User: The target is the hydrogenase maturation peptidase HycI from Methanobacteriales: MLKKKLDDFLTDCRRLLVLTVGNELRGDDGLGPYLASLLREPLTGMGHVLIDAGTVPENFTGSIRKEKPSHILIVDAVQMEAEPGTSGFIERERISEYSISTHAMPISFLVKYLEEQGDYRIALIGIQPENLEFGRGLSPRVEGAVHELASLILKALES
The starting design is a 94-residue minibinder: NEEEEEEELELRLDLLDQLEQALSSMKFLEDYVGSSNDFEFAERLMEHVKARLKEIKRLVEEVGDEEFRKEYEEYEERAEKIEKRIRRLKRERR

Predicted starting complex, target first:
Amino acid sequence: MLKKKLDDFLTDCRRLLVLTVGNELRGDDGLGPYLASLLREPLTGMGHVLIDAGTVPENFTGSIRKEKPSHILIVDAVQMEAEPGTSGFIERERISEYSISTHAMPISFLVKYLEEQGDYRIALIGIQPENLEFGRGLSPRVEGAVHELASLILKALES
Amino acid sequence: NEEEEEEELELRLDLLDQLEQALSSMKFLEDYVGSSNDFEFAERLMEHVKARLKEIKRLVEEVGDEEFRKEYEEYEERAEKIEKRIRRLKRERR
């Protein structure tokens, strides 16, 4: 269950950094930027950090290091062979090099680099996209999943 | 016509995305090789950079814009410098 895995991941969280990845011009690949728009204010108000990295998350490793988070949660569109809008929690040990089938640097390369830079607990939440076509907004199921994820993250941080 | 103009705009935006991603990856790799001895990781990332540059080349040829072609050529030269630096450092630090 996503809620339980997120709660377990956030154990002893002193400072969460949410790193969203995605391309607003490519349909459901805009889910990360959309999540960022929902979380920026409430996360900042709780003393946590949001970085909307777009398609170049490797440009933000210095910013991440300066924020000194205890936990890093990466959110991206992930092909998981699931129904659109399905969310999956991917623990560090299961992040794979093949996650680079998208437009961005492999998340596994970024995670390896971050681990060399600091003692971070790192995980990935993927949301299954429905449509990645140029010029489309978020599909209804993916948009709904983003709102649910935002709520779960904020609730988990309040406990 | 409007359909052809929209298709060309999409193509140009895709090319800009690819250029930004290539530049970002090259800057990351340049910094990484200056501070790390994990040359197998650097070589794997170099292969991703080269694959992206092949796609950029294809898009540049399709767009046919001289400014994009010049930018691609600069990126290609930068990538070659990074690759030579990786080989040199690998020999010196092995």
């Amino acid at each position: 269950m996503l809620k339980k895995k997120l709660d377990d991941f956030l154990t002893d969280c002193r400072r969460l950094l949410v790193l969203t990845v995605g391309n607003e011009l490519r349909g459901d690949d805009g889910l990360g930027p959309y999540l960022a728009s929902l979380l920026r204010e409430p996360l900042t108000g709780m003393g946590h950090v949001l970085i909307d990295a777009g398609t170049v998350p490797e440009n933000f490793t210095g910013s991440i290091r300066k924020e000194k988070p205890s936990h890093i949660l990466i959110v991206d569109a992930v092909q998981m062979e699931a129904e659109p809008g399905t969310s999956g929690f991917i623990e560090r040990e299961r992040i794979s090099e093949y996650s680079i089938s998208t437009h961005a640097m492999p998340i596994s390369f970024l995670v390896k680099y971050l681990e060399e830079q600091g003692d971070y607990r790192i995980a990935l939440i993927g949301i299954q996209p429905e449509n990645l076509e140029f010029g489309r907004g978020l599909s209804p199921r993916v948009e709904g999943a983003v709102h649910e994820l935002a709520s779960l993250i904020l609730k988990a941080l309040e406990s | 016509n409007e359909e052809e103009e929209e298709e060309e705009l999409e193509l140009r935006l895709d090319l800009l995305d690819q250029l930004e991603q290539a530049l970002s990856s090259m800057k990351f790799l340049e910094d990484y090789v200056g501070s790390s001895n994990d040359f197998e990781f650097a070589e794997r990332l170099m292969e991703h950079v080269k694959a992206r540059l092949k796609e950029i080349k294809r898009l540049v040829e399709e767009v046919g814009d001289e400014e994009f072609r010049k930018e691609y050529e600069e990126y290609e030269e930068r990538a070659e410098k990074i690759e030579k630096r990786i080989r040199r450092l690998k020999r010196e630090r092995r």
Where do they meet?

Model: The binder's first helix runs from target Arg26 and Phe134, past Val56, Glu58 and Asn59, to Tyr113. Its second helix covers target Met105, Pro106 and Phe109. All structures and outcomes here are computed predictions, not measurements.

User: Is my colleague right that the binder variant Ser24Gln/Arg52Asn binds more poorly than the start?

Model: Yes, predicted binding is weaker. Ser24, on the binder's first helix, hydrogen-bonds to target Glu58 and Asn59, and glutamine keeps only the Asn59 bond. On the second helix, the shorter Asn52 loses arginine's bond to the backbone of target His103. Binder Glu10 also loses its salt bridge to target Arg26. Either swap could be responsible.

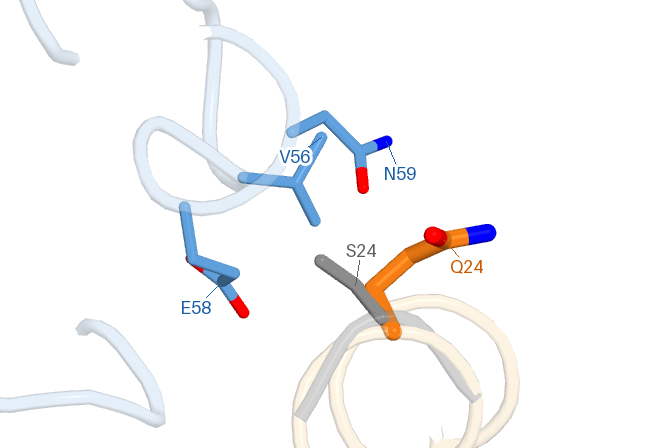
Ser24Gln is shown with target Val56, Glu58 and Asn59, with the old side chain gray, the new one orange and target residues blue. These views use one predicted model apiece and draw its polar contacts as dashes; the text goes by what most predictions agree on, which may be fewer bonds.

User: In which direction does Ser24Ala/Leu45Phe move binding?

Model: Predicted binding hardly moves, so the start remains the running best. Ala24 gives up serine's hydrogen bonds but still rests against target Val56 and Glu58. Phe45, on the binder's second helix, meets target Met105 and Phe109 as leucine does, while binder His48 loses touch with that Phe109. The serine's bonds may be dispensable, unless the swaps offset each other.

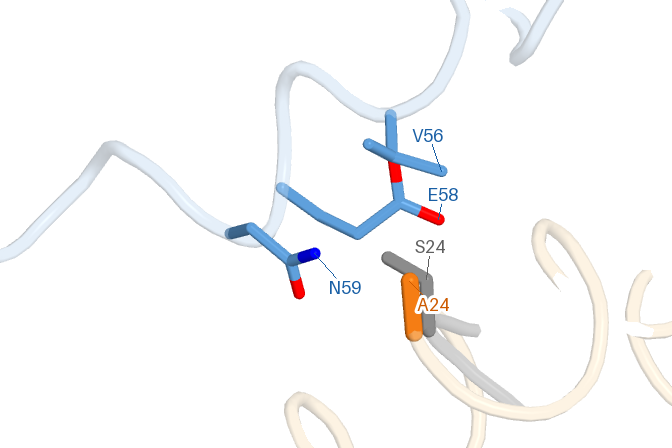
Ser24Ala is shown with target Val56, Glu58 and Asn59.

User: Identify the impact of Asp17His/Phe41His on binding strength.

Model: Predicted strength decreases. Binder position 17 trades a hydrogen bond to target Asn23 for contact with target Leu25. On the binder's second helix, His41 keeps target Lys112 but loses Phe109, and binder Tyr32 leaves target Tyr113. The more polar ring may suit that hydrophobic surface less well, though neither swap is isolated.

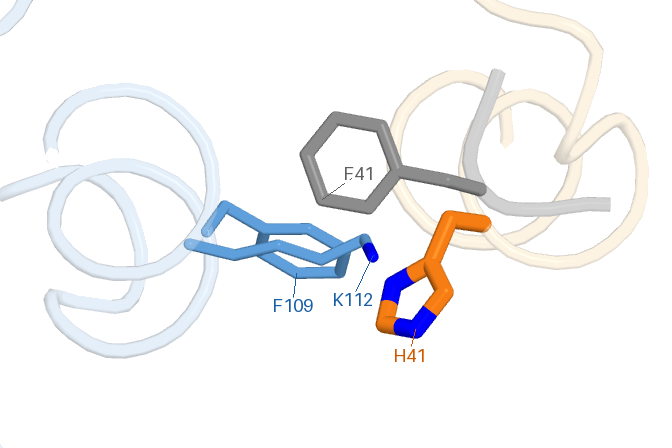
Phe41His is shown with target Phe109 and Lys112.

User: Is Asp17His/Ser24Leu predicted to improve on the running best?

Model: No, it is a large step backward, with no reliable bound structure. The swaps remove side chains that hydrogen-bond to target Asn23, Glu58 and Asn59, and leucine may be too bulky for serine's place.

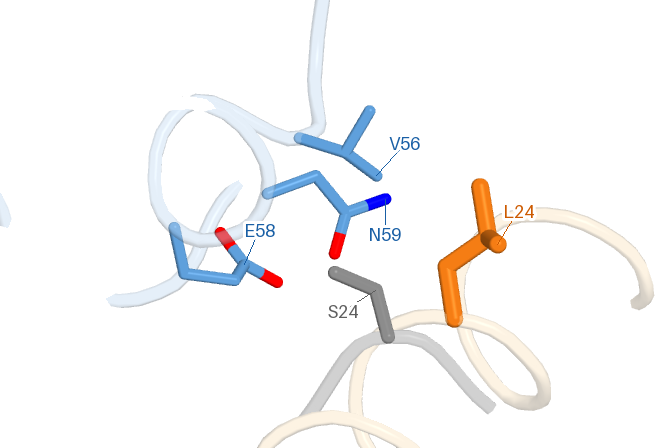
Ser24Leu is shown with target Val56, Glu58 and Asn59.

User: Does Ser24Glu lose affinity or keep it?

Model: It loses a great deal of predicted affinity, and the binder cannot be placed with confidence. A likely reason is that glutamate brings extra length and a negative charge right beside target Glu58.

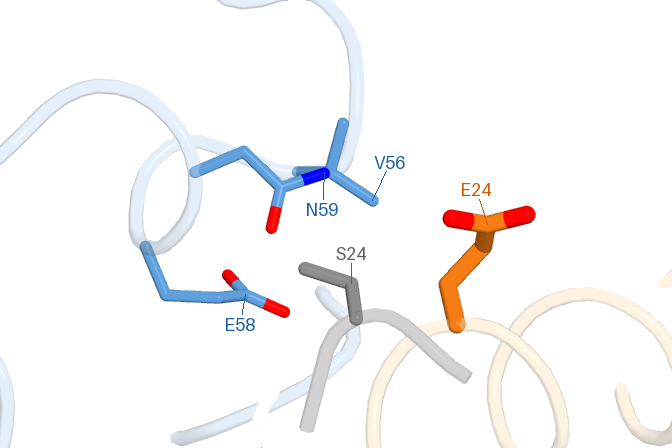
Ser24Glu is shown with target Val56, Glu58 and Asn59.

User: Tighter or looser after Phe28Tyr/Phe41Lys?

Model: Much looser in the prediction, with no dependable arrangement to inspect. In the running best, binder Phe28 lies against target Glu58, Met105 and Tyr113, and binder Phe41 against target Phe109 and Lys112. The added hydroxyl may be hard to bury, and lysine replaces an aromatic contact with a positive charge near target Lys112. Either could do the damage.

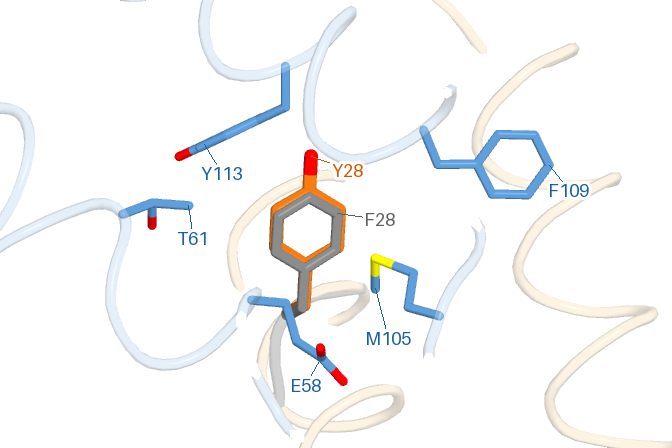
Phe28Tyr, laid onto the earlier design's pose, is shown with target Glu58, Thr61, Met105, Phe109 and Tyr113.

User: My colleague thinks Ser24Lys/Asp31Tyr binds more poorly than the running best. Is that so?

Model: Yes, it is predicted to bind far more poorly, and its placement is uncertain. Binder Asp31, on the first helix, has no stable target contact to lose. Lysine at 24 may be too long despite a charge that complements target Glu58, but the new tyrosine could also interfere.

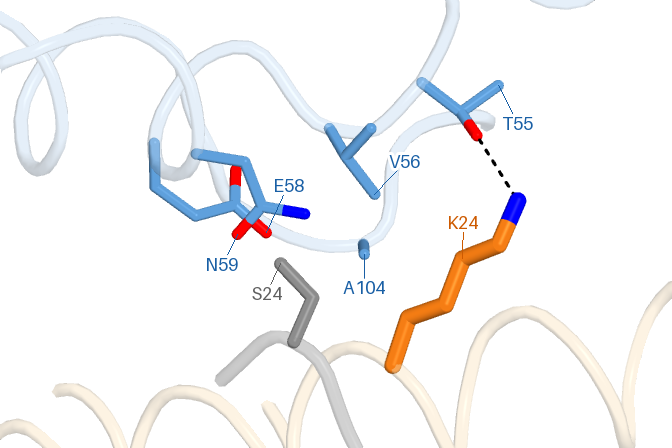
Ser24Lys is shown with target Thr55, Val56, Glu58, Asn59 and Ala104.

User: Which way does binding go with Ser24Asp/Arg44Tyr?

Model: Sharply downward in the prediction, leaving no trustworthy complex. Aspartate, like glutamate, may be repelled by target Glu58. Replacing Arg44, which leans on target Phe109 from the binder's second helix, may contribute too.

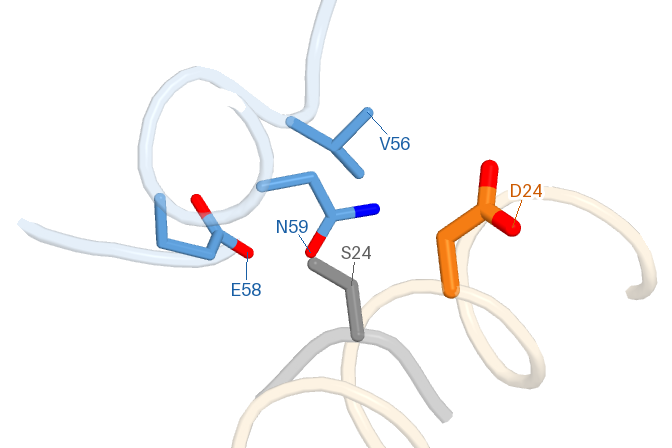
Ser24Asp is shown with target Val56, Glu58 and Asn59.

User: What does Ser24Ala/His48Phe do to binding strength?

Model: Predicted strength increases, and this becomes the running best. Ala24 stays against target Val56 and Glu58, and binder Phe28 gains contact with target Thr61. Phe48, on the binder's second helix, touches target Pro106 and Phe109 just as histidine does, but its nonpolar ring plausibly suits them better. Alanine's earlier neutral pairing points toward Phe48 without isolating it.

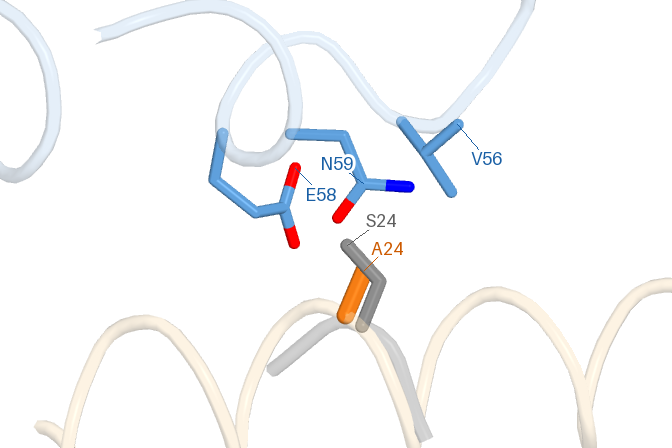
Ser24Ala is shown with target Val56, Glu58 and Asn59.

User: Is Gln18Met/Leu45Val a predicted improvement?

Model: Yes, and both swaps carry forward. Position 18, on the binder's first helix, has no lasting target contact before or after, and Val45 touches target Phe109 as leucine does. Elsewhere, binder Gln21 and Asp31 gain hydrogen bonds to target Thr55 and Tyr113 respectively, while binder Ser25 loses one to target Glu58. The helices may settle differently, but the swapped residues' own contacts do not explain the gain.

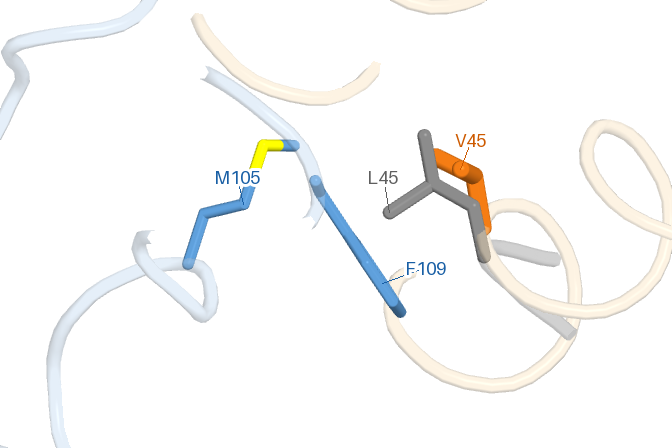
Leu45Val is shown with target Met105 and Phe109.

User: Is affinity lost or preserved with Gln21Glu/Tyr32Glu?

Model: Predicted affinity falls steeply, and no convincing binding mode emerges. On the binder's first helix, Gln21 hydrogen-bonds to target Thr55 and the His103 backbone, while binder Tyr32 lies against target Tyr113 and bonds to Glu116. Glutamate cannot ordinarily donate hydrogen bonds, and at 32 it may repel target Glu116.

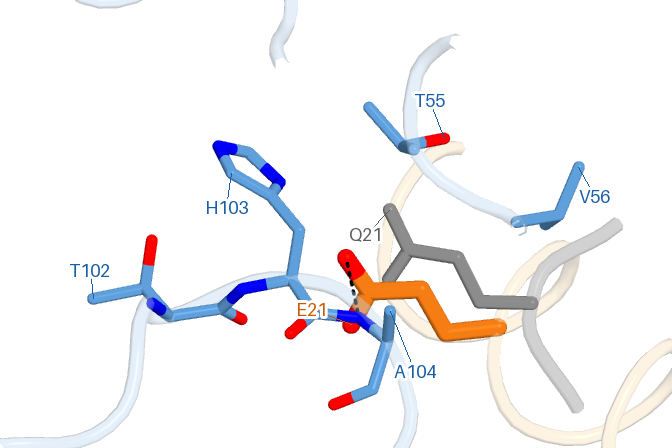
Gln21Glu is shown with target Thr55, Val56, Thr102, His103 and Ala104.

User: Tighter or looser after Gln21Arg/Ser25Ala?

Model: Looser, as modelled. Arg21 still reaches target Thr55, Val56 and His103, and adds Ala104, but lacks glutamine's hydrogen bonds. Binder position 25 only grazes the target either way, and binder Asp17 switches its bond from target Asn23 to Thr55. The lost glutamine bonds are a plausible cause, though the swaps are not separated.

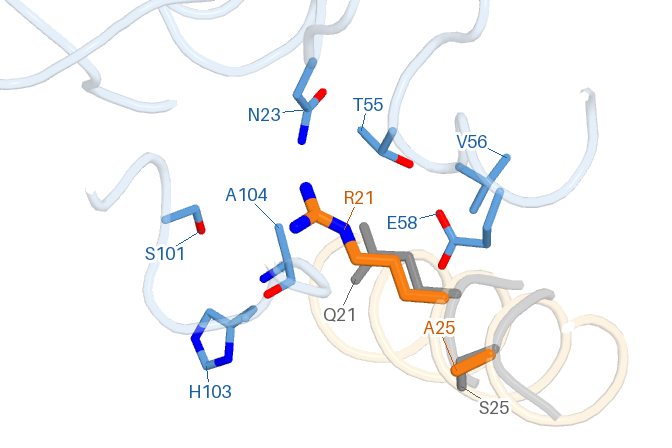
Gln21Arg/Ser25Ala is shown with target Asn23, Thr55, Val56, Glu58, Ser101, His103 and Ala104.

User: Does Glu74Lys bind more poorly than the running best, as my colleague thinks?

Model: No, predicted binding is comparable, and the swap is not kept. Neither residue engages the target from the binder's third helix, which probably explains why reversing the charge matters little.

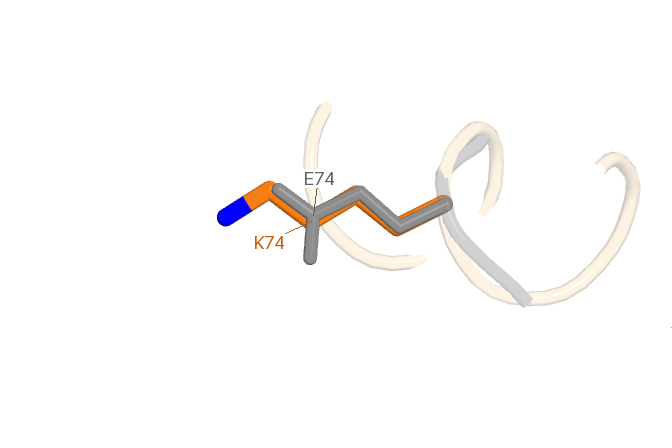
Glu74Lys is shown with no target residue close enough to draw.

User: Indicate the direction of any change with Ser35Phe.

Model: Upward: predicted binding improves, giving a new running best. Serine, at the end of the binder's first helix, makes no consistent contact, whereas phenylalanine reaches target Tyr113, Glu116 and Gln117. Binder Asp31 also settles against target Tyr113. This single swap earns the credit, probably by covering surface that serine cannot reach.

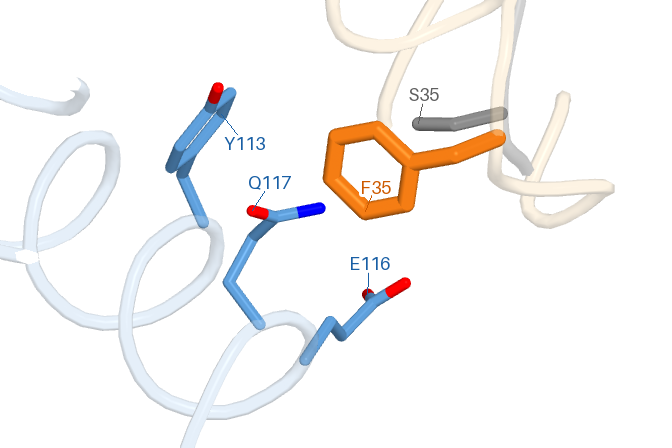
Ser35Phe is shown with target Tyr113, Glu116 and Gln117.

User: How does Leu11Asn/Met46Leu affect binding strength?

Model: Predicted strength is essentially unaffected, so the running best stands. These positions, on the binder's first and second helices, make no persistent target contact before or after.

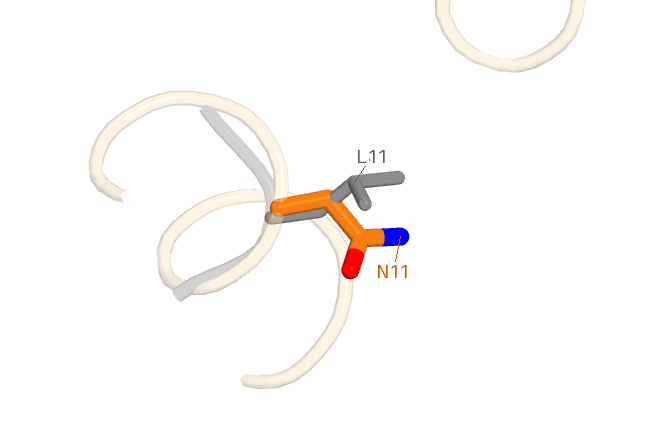
Leu11Asn is shown with no target residue close enough to draw.

User: Is Arg52Leu/Arg69Tyr predicted to be an improvement?

Model: No, it is roughly equal and is not kept. Binder position 52 shifts from target Ala104 to His103, while 69, on the third helix, stays out of the interface. Binder Met18 gains contact with target His103, and binder Asp17 leaves target Asn23 to take over the bond to target Thr55 from binder Gln21. These exchanges may cancel out.

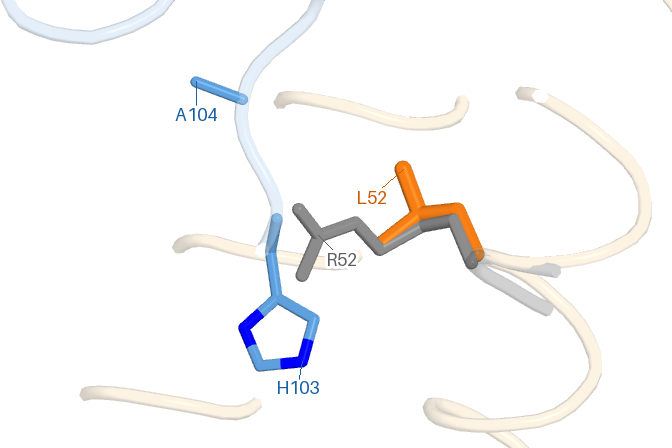
Arg52Leu is shown with target His103 and Ala104.

User: Does Ala24Arg lose or gain affinity?

Model: It loses predicted affinity, so alanine stays. Arginine keeps contact with target Val56 and Glu58 and adds a hydrogen bond to Asn59. However, binder Glu20 loses target Val56, and binder Asp17 moves its bond from target Asn23 to Thr55. Accommodating the long side chain may cost more than the new bond returns.

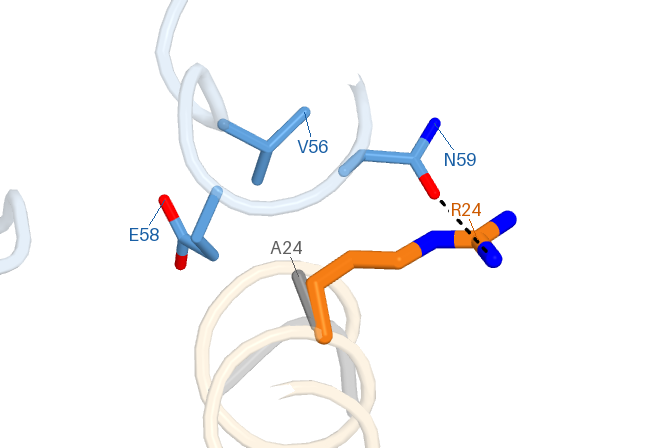
Ala24Arg is shown with target Val56, Glu58 and Asn59.

User: Which design is best overall?

Model: The one carrying Gln18Met/Ser24Ala/Ser35Phe/Leu45Val/His48Phe, which is predicted to bind far better than the start: NEEEEEEELELRLDLLDMLEQALASMKFLEDYVGFSNDFEFAERVMEFVKARLKEIKRLVEEVGDEEFRKEYEEYEERAEKIEKRIRRLKRERR

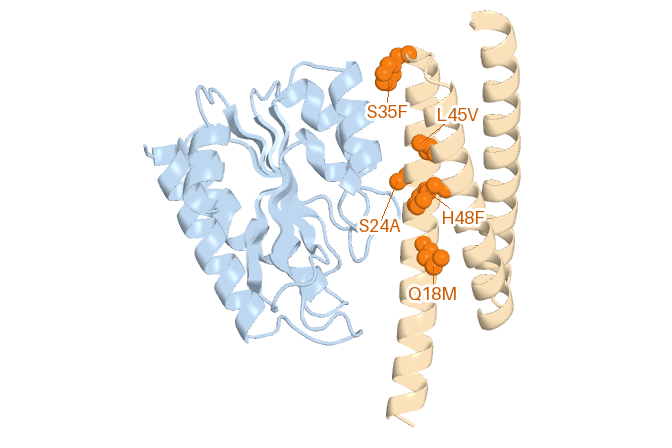
The whole final complex is shown with the target pale blue, the binder pale orange and side chains that differ from the start as orange spheres.

User: What does this target want from a binder?

Model: The predictions favor aromatic and nonpolar side chains over the target surface from Met105 to Gln117: binder Phe28, Tyr32, Phe35, Phe41, Val45 and Phe48. Only Phe35 has its benefit shown by a single swap.

They also favor keeping the polar contacts around that core. Binder Gln21 bonds to target Thr55, binder Asp17 to target Asn23, and binder Asp31 to target Tyr113. Salt bridges join binder Glu10 and Asp14 to target Arg26, and binder Asp38 to target Lys112, though no swap tests these directly.

At binder position 24, facing target Val56 and Glu58, the predictions favor alanine or serine. Every variant with something larger there fares worse, whatever its charge. They also disfavor the variants with charged residues at 21 or 32, tyrosine at 28, or polar residues at 41, although that evidence comes from paired swaps. The trials involving 11, 46, 69 and 74, outside the interface, leave predicted binding about the same.